# Mutating a nanobody against ribosomal protein L25

The target is 50S ribosomal protein L25 from Buchnera aphidicola.

Target sequence: METILNVNIRNLIGTNNINKLKNQNKCPAILYSIENKSVPIELDEKEIFKLKFMKNIYLKKIFIILNKKKYLVKIKEIQRHVFKNNILHIDFLFIKQIY

Starting nanobody, numbered sequentially: EVQLVESGGGLVQPGGSLTLSCAASGFSVENAIMAWYRQAPGKKRELVAAIFLLDLTSYMDSVKGRFTISRDNAKNSVYLQMNSLRAEDTAVYYCARLGARSYRPDSWGQGTLVTVSS

Co-folded model of the target and the binder:
């Protein structure tokens, strides 16, 4: 099963308040490279839901769509709420651009 | 020593255009997150535009479609192309380098003044 996540660049202008993103049902994330460059992104609830059905999530490479371009990435880390187990933040490692 | 030097500011009429330049030294702009901020008299310094990994960009709403941030890795420089300038764009513009995970400025230039007036 091919996993494709549609993501958007996170707006850094104004507040980065987690409550604002939570009220919009969005999860903050980061896409970074080995060279320590990054872009702040966000996923809506629909995209987070796709991750619930993945097995071996840290072993698989997945795709993201960002600004109409497709990237091969790997999930490096997921931060979860201790009691609710919902996803608070995701670290994606950039591998390569597909198109 | 990290240094950022802005240039290209000046006086321009409403509807006009300017290109701001930021020459960097002490690091490679190719490997950094770079941004333009501005500060109008009596106001807080605000983020105008940023350029991230893969040359992905973000803009404040009031400048979208009018301003374009770019970089030239060979010249180790960052640019802000400003079109359709308005009086409210009058400010001192600052080039900044942002921390890779904090997205907070860790280096600033001295600024270049842009005045938009009839």
């Amino acid at each position: 099963m091919e996993t494709i996540l549609n993501v958007n660049i996170r707006n850094l202008i104004g507040t980065n308040n987690i409550n604002k993103l939570k009220n919009q049902n969005k999860c903050p994330a980061i896409l970074y490279s080995i060279e320590n460059k990054s872009v702040p992104i966000e996923l809506d609830e629909k995209e987070i839901f796709k991750l619930k059905f993945m097995k071996n999530i840290y072993l698989k490479k997945i795709f993201i769509i960002l600004n109409k371009k497709k990237y091969l990435v790997k999930i490096k880390e997921i931060q979860r709420h201790v009691f609710k187990n919902n996803i608070l933040h995701i670290d994606f490692l950039f591998i390569k651009q597909i198109y | 020593e990290v240094q950022l030097v802005e240039s290209g500011g000046g006086l321009v009429q409403p509807g006009g255009s300017l290109t701001l330049s930021c020459a960097a030294s002490g690091f490679s702009v190719e490997n950094a997150i770079m941004a333009w901020y501005r500060q109008a008299p009596g106001k807080k310094r605000e983020l105008v535009a940023a350029i991230f990994l893969l040359d992905l960009t973000s803009y404040m709403d009031s400048v979208k479609g009018r301003f374009t941030i770019s970089r030239d890795n060979a010249k180790n420089s960052v640019y802000l192309q400003m079109n359709s300038l308005r009086a409210e764009d009058t400010a001192v513009y600052y080039c900044a380098r942002l921390g890779a995970r904090s997205y907070r400025p860790d280096s600033w230039g001295q600024g270049t003044l842009v005045t938009v007036s009839s």

All structures and binding outcomes here are computed predictions rather than measurements.

## 1. Position 52

The first design changes the binder's phenylalanine 52 to tyrosine, which is predicted to impair binding severely. In the template (the best design so far, here the starting nanobody), this CDR2 ring rests against target Leu12, Val39 and Pro40. Tyrosine yields no reliable pose, perhaps because its hydroxyl is costly to bury on that nonpolar patch. Phe52 stays.

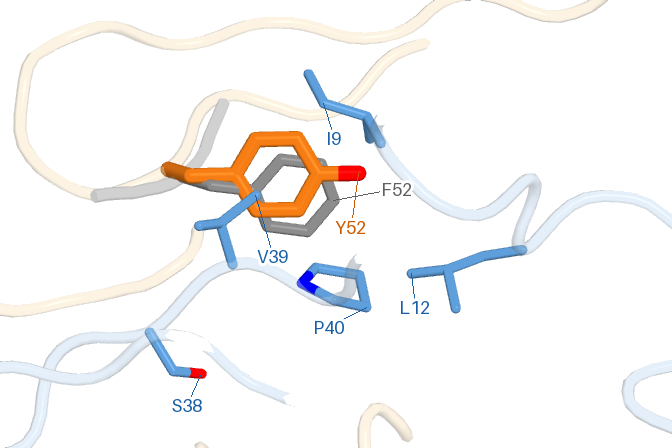
Phenylalanine 52 (gray) to tyrosine (orange), overlaid on the template's pose, with target Leu12, Val39 and Pro40 among the residues in blue. These views use one predicted model apiece and draw its polar contacts as dashes; the text counts only contacts that most of the models share.

## 2. Position 52

Changing phenylalanine 52 to proline makes for a far worse predicted binder. The model cannot place it confidently on the target. Proline removes the aromatic ring and restricts the backbone, and either could be responsible.

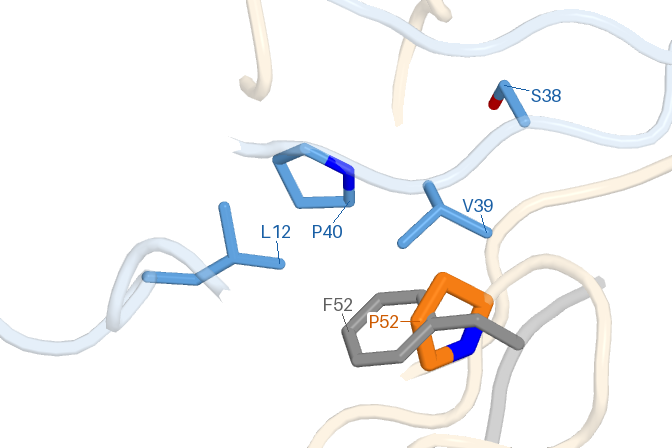
Phenylalanine 52 to proline, with target Leu12, Val39 and Pro40.

## 3. Position 32

For the alanine 32 to valine design, predicted affinity holds steady. Either CDR1 side chain only grazes target Lys37, so the added bulk seems to have little to act on. Elsewhere, binder Ala100 gains contact with target Asn36, while binder Leu47 loses target Leu12. The template keeps alanine.

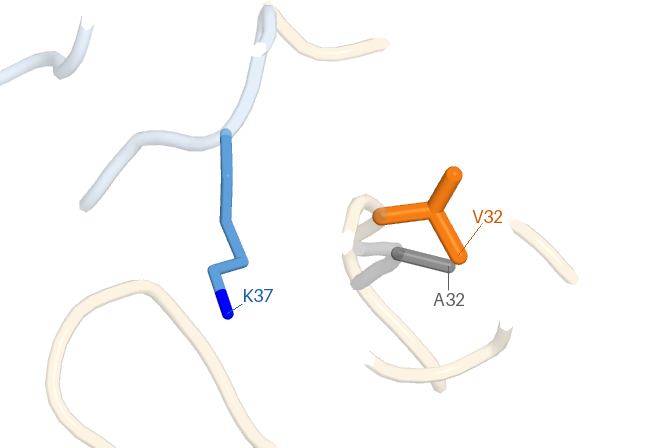
Alanine 32 to valine, beside target Lys37.

## 4. Position 31

Mutating asparagine 31 to leucine badly undermines the modeled interaction. This CDR1 asparagine just brushes target Glu35 and Lys37, and leucine gives no dependable pose. A greasy side chain may suit those charged neighbors poorly, though such light contacts hardly explain so large a loss.

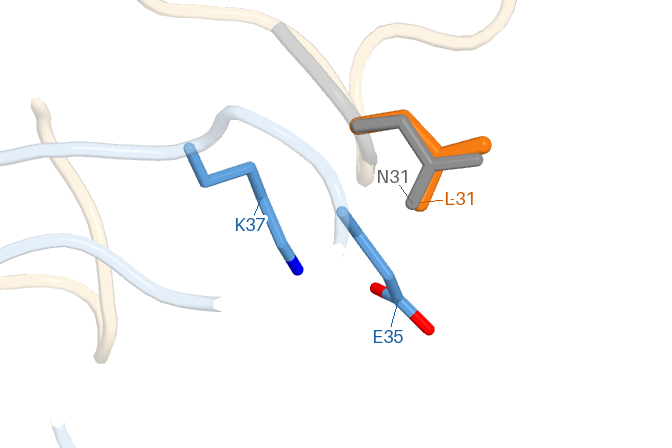
Asparagine 31 to leucine, near target Glu35 and Lys37.

## 5. Position 56

Set beside the template, the leucine 56 to phenylalanine design is predicted to roughly match it. Both CDR2 side chains lie against target Ile9, Val39, Leu66 and Asn67. This mostly nonpolar patch apparently accepts a larger hydrophobic group without rewarding it, and leucine remains.

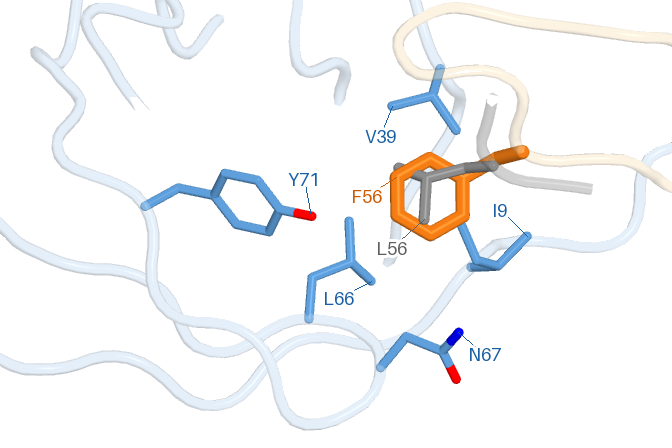
Leucine 56 to phenylalanine, with target Ile9, Val39, Leu66 and Asn67.

## 6. Position 53

Here the modeled mutation is leucine 53 to phenylalanine, and it appears to enhance binding. The CDR2 leucine contacts target Leu31, Tyr32, Ser33, Lys37, Ser38 and Val39, and forms a backbone-to-backbone hydrogen bond with Ser38. Phenylalanine trades Leu31 for target Phe94 and keeps the rest, suggesting a benefit from aromatic packing.

Nearby, binder Asn31 now packs against and hydrogen-bonds to target Lys37, while binder Glu30 loses its backbone hydrogen bond to that lysine. This design becomes the template.

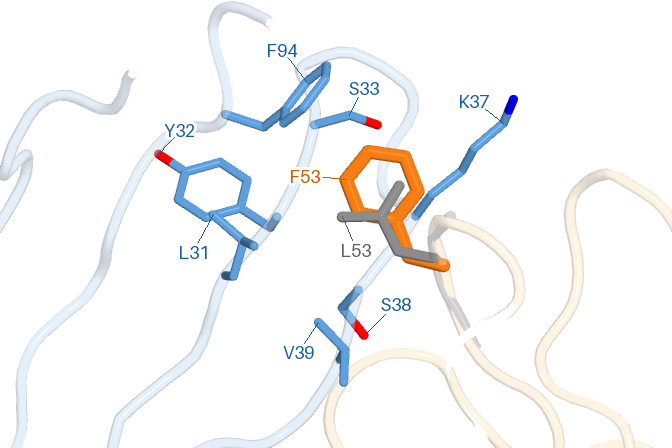
Leucine 53 to phenylalanine, with target Leu31, Ser38 and Phe94.

## 7. Position 53

Going from phenylalanine 53 to tyrosine is expected to make a far worse binder. The residue retains only target Lys37 and Ser38, losing Tyr32, Ser33, Val39, Phe94 and the backbone bond. The hydroxyl probably keeps the ring from seating as before. New contacts elsewhere, including a backbone hydrogen bond from binder Thr57 to target Asn67, do not compensate.

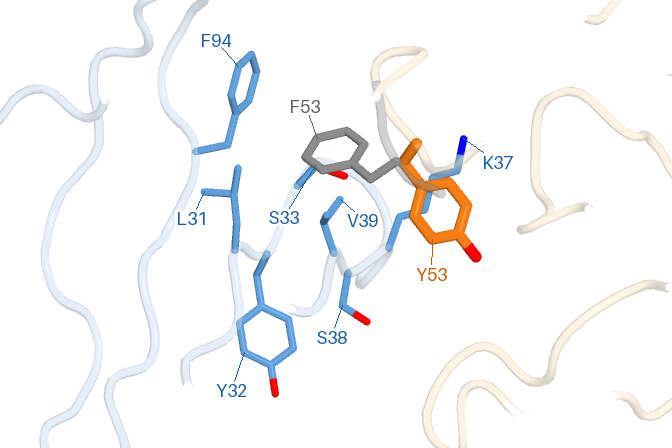
Phenylalanine 53 to tyrosine, with target Lys37, Ser38 and Phe94.

## 8. Position 56

For the leucine 56 to aspartate design, computed affinity declines steeply. No trustworthy pose emerges. The patch around target Ile9, Val39 and Leu66 accepts leucine or phenylalanine, but likely offers a carboxylate nothing in exchange for the water it must shed.

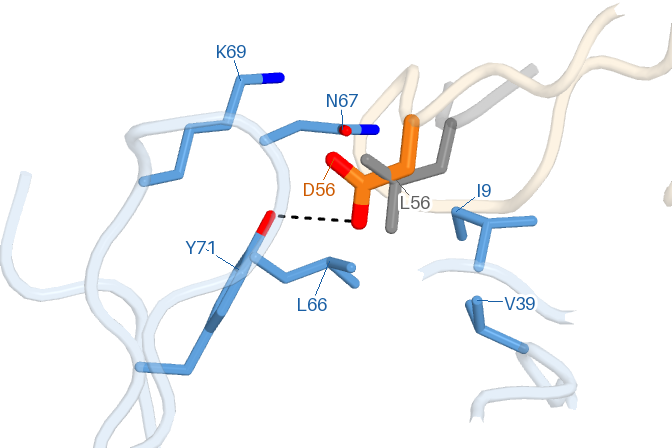
Leucine 56 to aspartate, with target Ile9, Val39 and Leu66.

## 9. Position 54

With leucine 54 to phenylalanine, the predicted interaction is greatly weakened. The CDR2 leucine touches target Tyr71 and Phe94. Phenylalanine adds target Leu31, Tyr32, Ser33 and Val39, plus a backbone hydrogen bond to Tyr71.

However, binder Phe53 loses target Ser33, Phe94 and its backbone bond with Ser38. The adjacent rings seem to compete for one site, so a residue's gains must be weighed against its neighbors' losses.

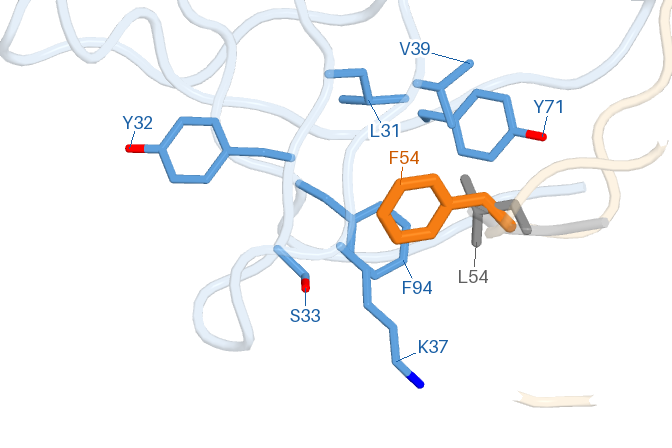
Leucine 54 to phenylalanine, with target Ser33, Tyr71 and Phe94.

## 10. Position 53

The phenylalanine 53 to tryptophan design is predicted to underperform the template. The larger ring keeps most contacts and reaches target Leu31, but gives up Val39 and the Ser38 backbone bond. Target Ile9 also switches partners from binder Leu56 to Phe52, suggesting that the extra bulk shifts the loop.

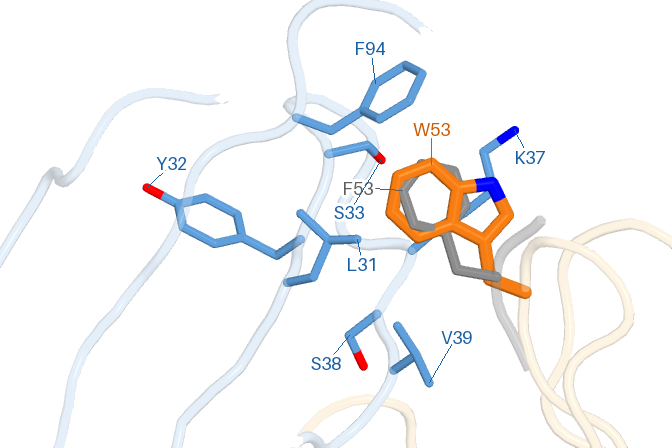
Phenylalanine 53 to tryptophan, with target Leu31, Ser38 and Val39.

## 11. Position 52

This design models phenylalanine 52 to glutamine, which appears to impair binding heavily. The complex has no convincing arrangement. A flexible, polar amide is presumably a poor substitute for a flat ring against target Leu12, Val39 and Pro40.

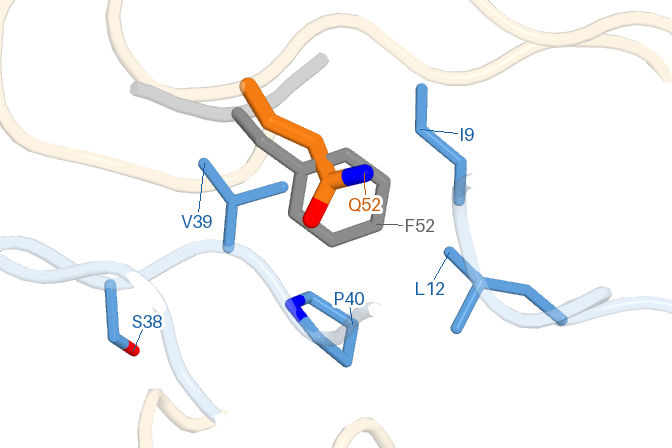
Phenylalanine 52 to glutamine, with target Leu12, Val39 and Pro40.

## 12. Position 54

Changing leucine 54 to asparagine makes for a much poorer predicted binder, whose position on the target is left uncertain. The two side chains are similar in shape, so the likely cost is putting a polar amide where leucine lay against the rings of target Tyr71 and Phe94.

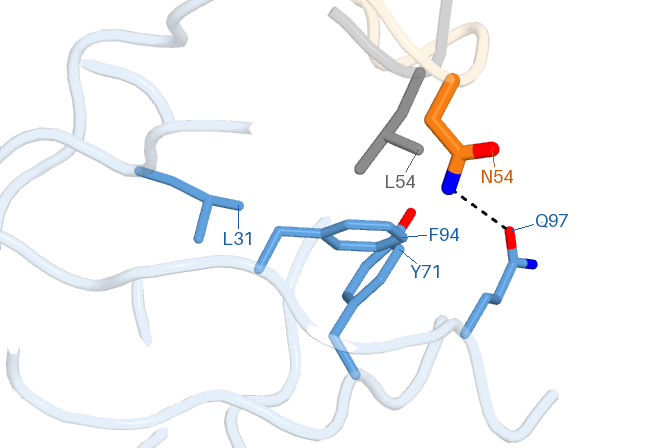
Leucine 54 to asparagine, with target Tyr71 and Phe94.

## 13. Position 53

For the phenylalanine 53 to threonine design, expected affinity falls sharply, with no reliable placement on the target. Short and partly polar, threonine probably cannot span the surface from target Ser33 to Val39 that leucine and phenylalanine cover.

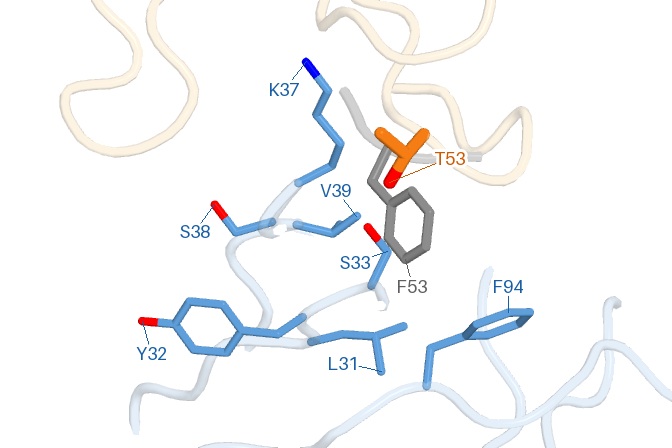
Phenylalanine 53 to threonine, with target Ser33, Ser38 and Phe94.

## 14. Position 30

With glutamate 30 to tryptophan, the modeled interaction is essentially undisturbed. Both CDR1 residues merely skim target Lys37, which may be why so drastic a swap matters little. Binder Asn31 loses its packing and hydrogen bond with that lysine, suggesting that those contacts are dispensable. The template keeps glutamate.

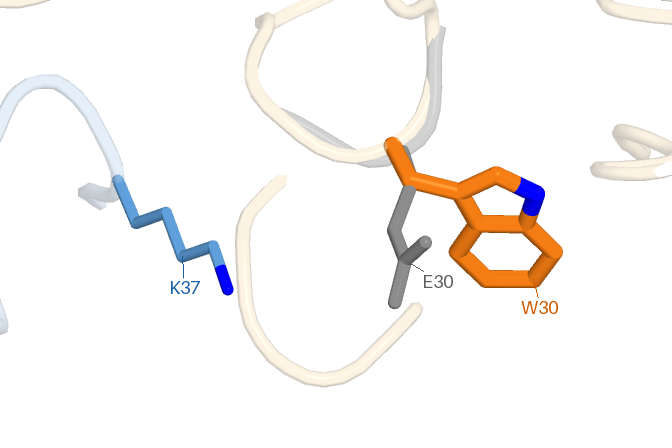
Glutamate 30 to tryptophan, beside target Lys37.

## 15. Position 52

The phenylalanine 52 to valine design is predicted to fall far behind the template, and no credible pose is found. Valine is nonpolar but probably too short to cover target Leu12, Val39 and Pro40 as the ring does.

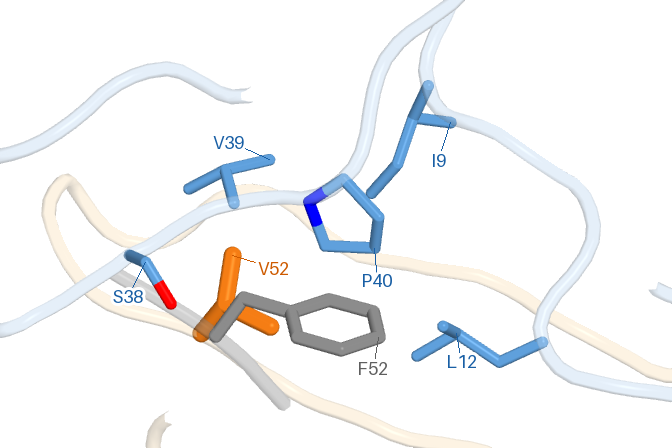
Phenylalanine 52 to valine, with target Leu12, Val39 and Pro40.

## 16. Position 31

The mutation modeled here is asparagine 31 to isoleucine, and it appears to impair binding. Isoleucine still leans on target Lys37 but cannot make the side-chain hydrogen bond. That bond also disappears without evident cost in design 14, so changes in CDR2 may matter more: binder Phe53 loses its backbone bond with target Ser38, and target Ile9 passes from binder Leu56 to Phe52.

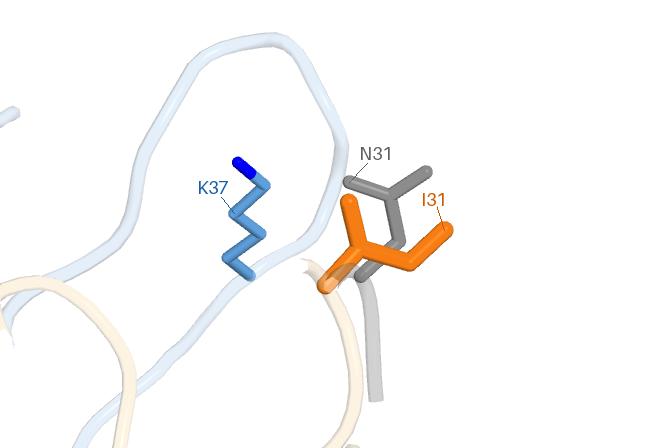
Asparagine 31 to isoleucine, beside target Lys37.

## 17. Position 103

Changing tyrosine 103 to phenylalanine makes for a better predicted binder. The CDR3 tyrosine sits against target Leu12 and Pro40 and hydrogen-bonds to Ser38. Phenylalanine gives up the bond, keeps that packing and also settles against target Ile30, Ser38 and Val39. Without its hydroxyl, the ring seems to fit this largely nonpolar surface closely enough to outweigh the lost bond. This design becomes the template.

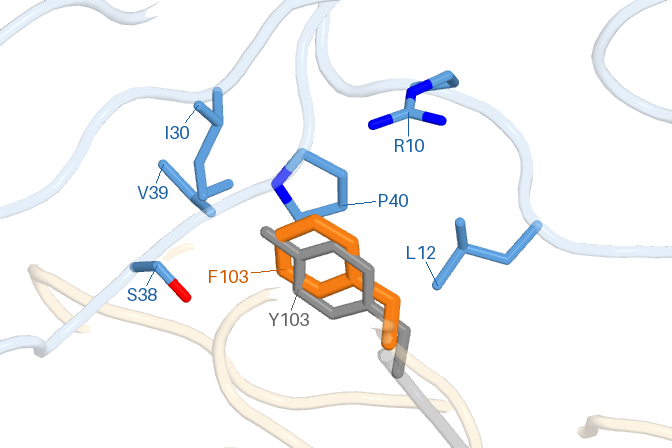
Tyrosine 103 to phenylalanine, with target Leu12, Ile30, Ser38, Val39 and Pro40.

## 18. Position 52

For the phenylalanine 52 to isoleucine design, computed affinity drops steeply, and the pose is unresolved. Even a sizable hydrophobic side chain fails to replace the ring against target Leu12, Val39 and Pro40, which suggests that shape matters as well as greasiness. Phe52 stays.

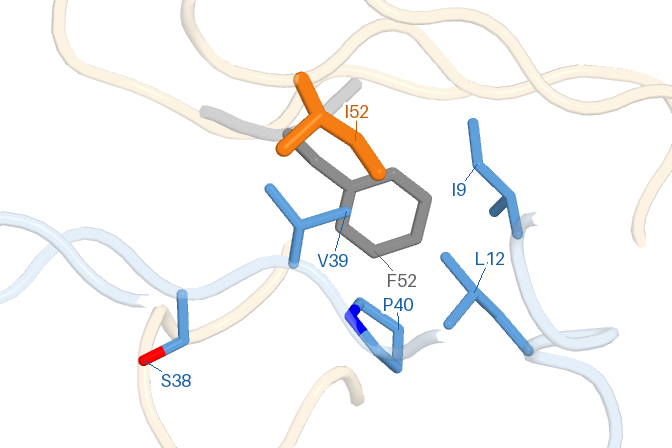
Phenylalanine 52 to isoleucine, with target Leu12, Val39 and Pro40.

## What the predictions favor

The best design overall is design 17, which carries leucine 53 to phenylalanine and tyrosine 103 to phenylalanine. It is predicted to bind far better than the starting nanobody, through a confidently modeled interface.

Final sequence: EVQLVESGGGLVQPGGSLTLSCAASGFSVENAIMAWYRQAPGKKRELVAAIFFLDLTSYMDSVKGRFTISRDNAKNSVYLQMNSLRAEDTAVYYCARLGARSFRPDSWGQGTLVTVSS

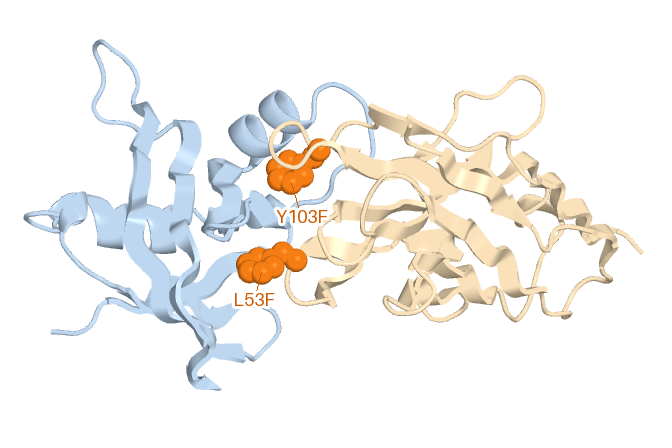
The final complex, with the target in pale blue, the binder in pale orange, and binder Phe53 and Phe103 as orange spheres.

The predictions favor closely fitted nonpolar side chains around the target strand running from Lys37 to Pro40. Phenylalanine does best among the residues tried at three binder positions: 52, over target Leu12, Val39 and Pro40; 53, reaching target Phe94 while its backbone bonds to Ser38; and 103, against target Leu12, Ile30 and Pro40. Binder position 54 prefers leucine beside target Tyr71 and Phe94, position 56 accepts leucine or phenylalanine, and position 31 prefers asparagine to leucine or isoleucine. Positions 30 and 32 tolerate the mutations tried. The salt bridge from binder Arg101 to target Asp91 and the contacts of binder Leu47 and Met60 with target Ile13 persist, though their importance is untested.

The predictions disfavor polar or charged side chains at binder positions 52, 53, 54 and 56, including even tyrosine's hydroxyl at 52 and 53. They also disfavor smaller residues at 52, and extra bulk, such as tryptophan at 53 or phenylalanine at 54, that costs the backbone hydrogen bond with target Ser38.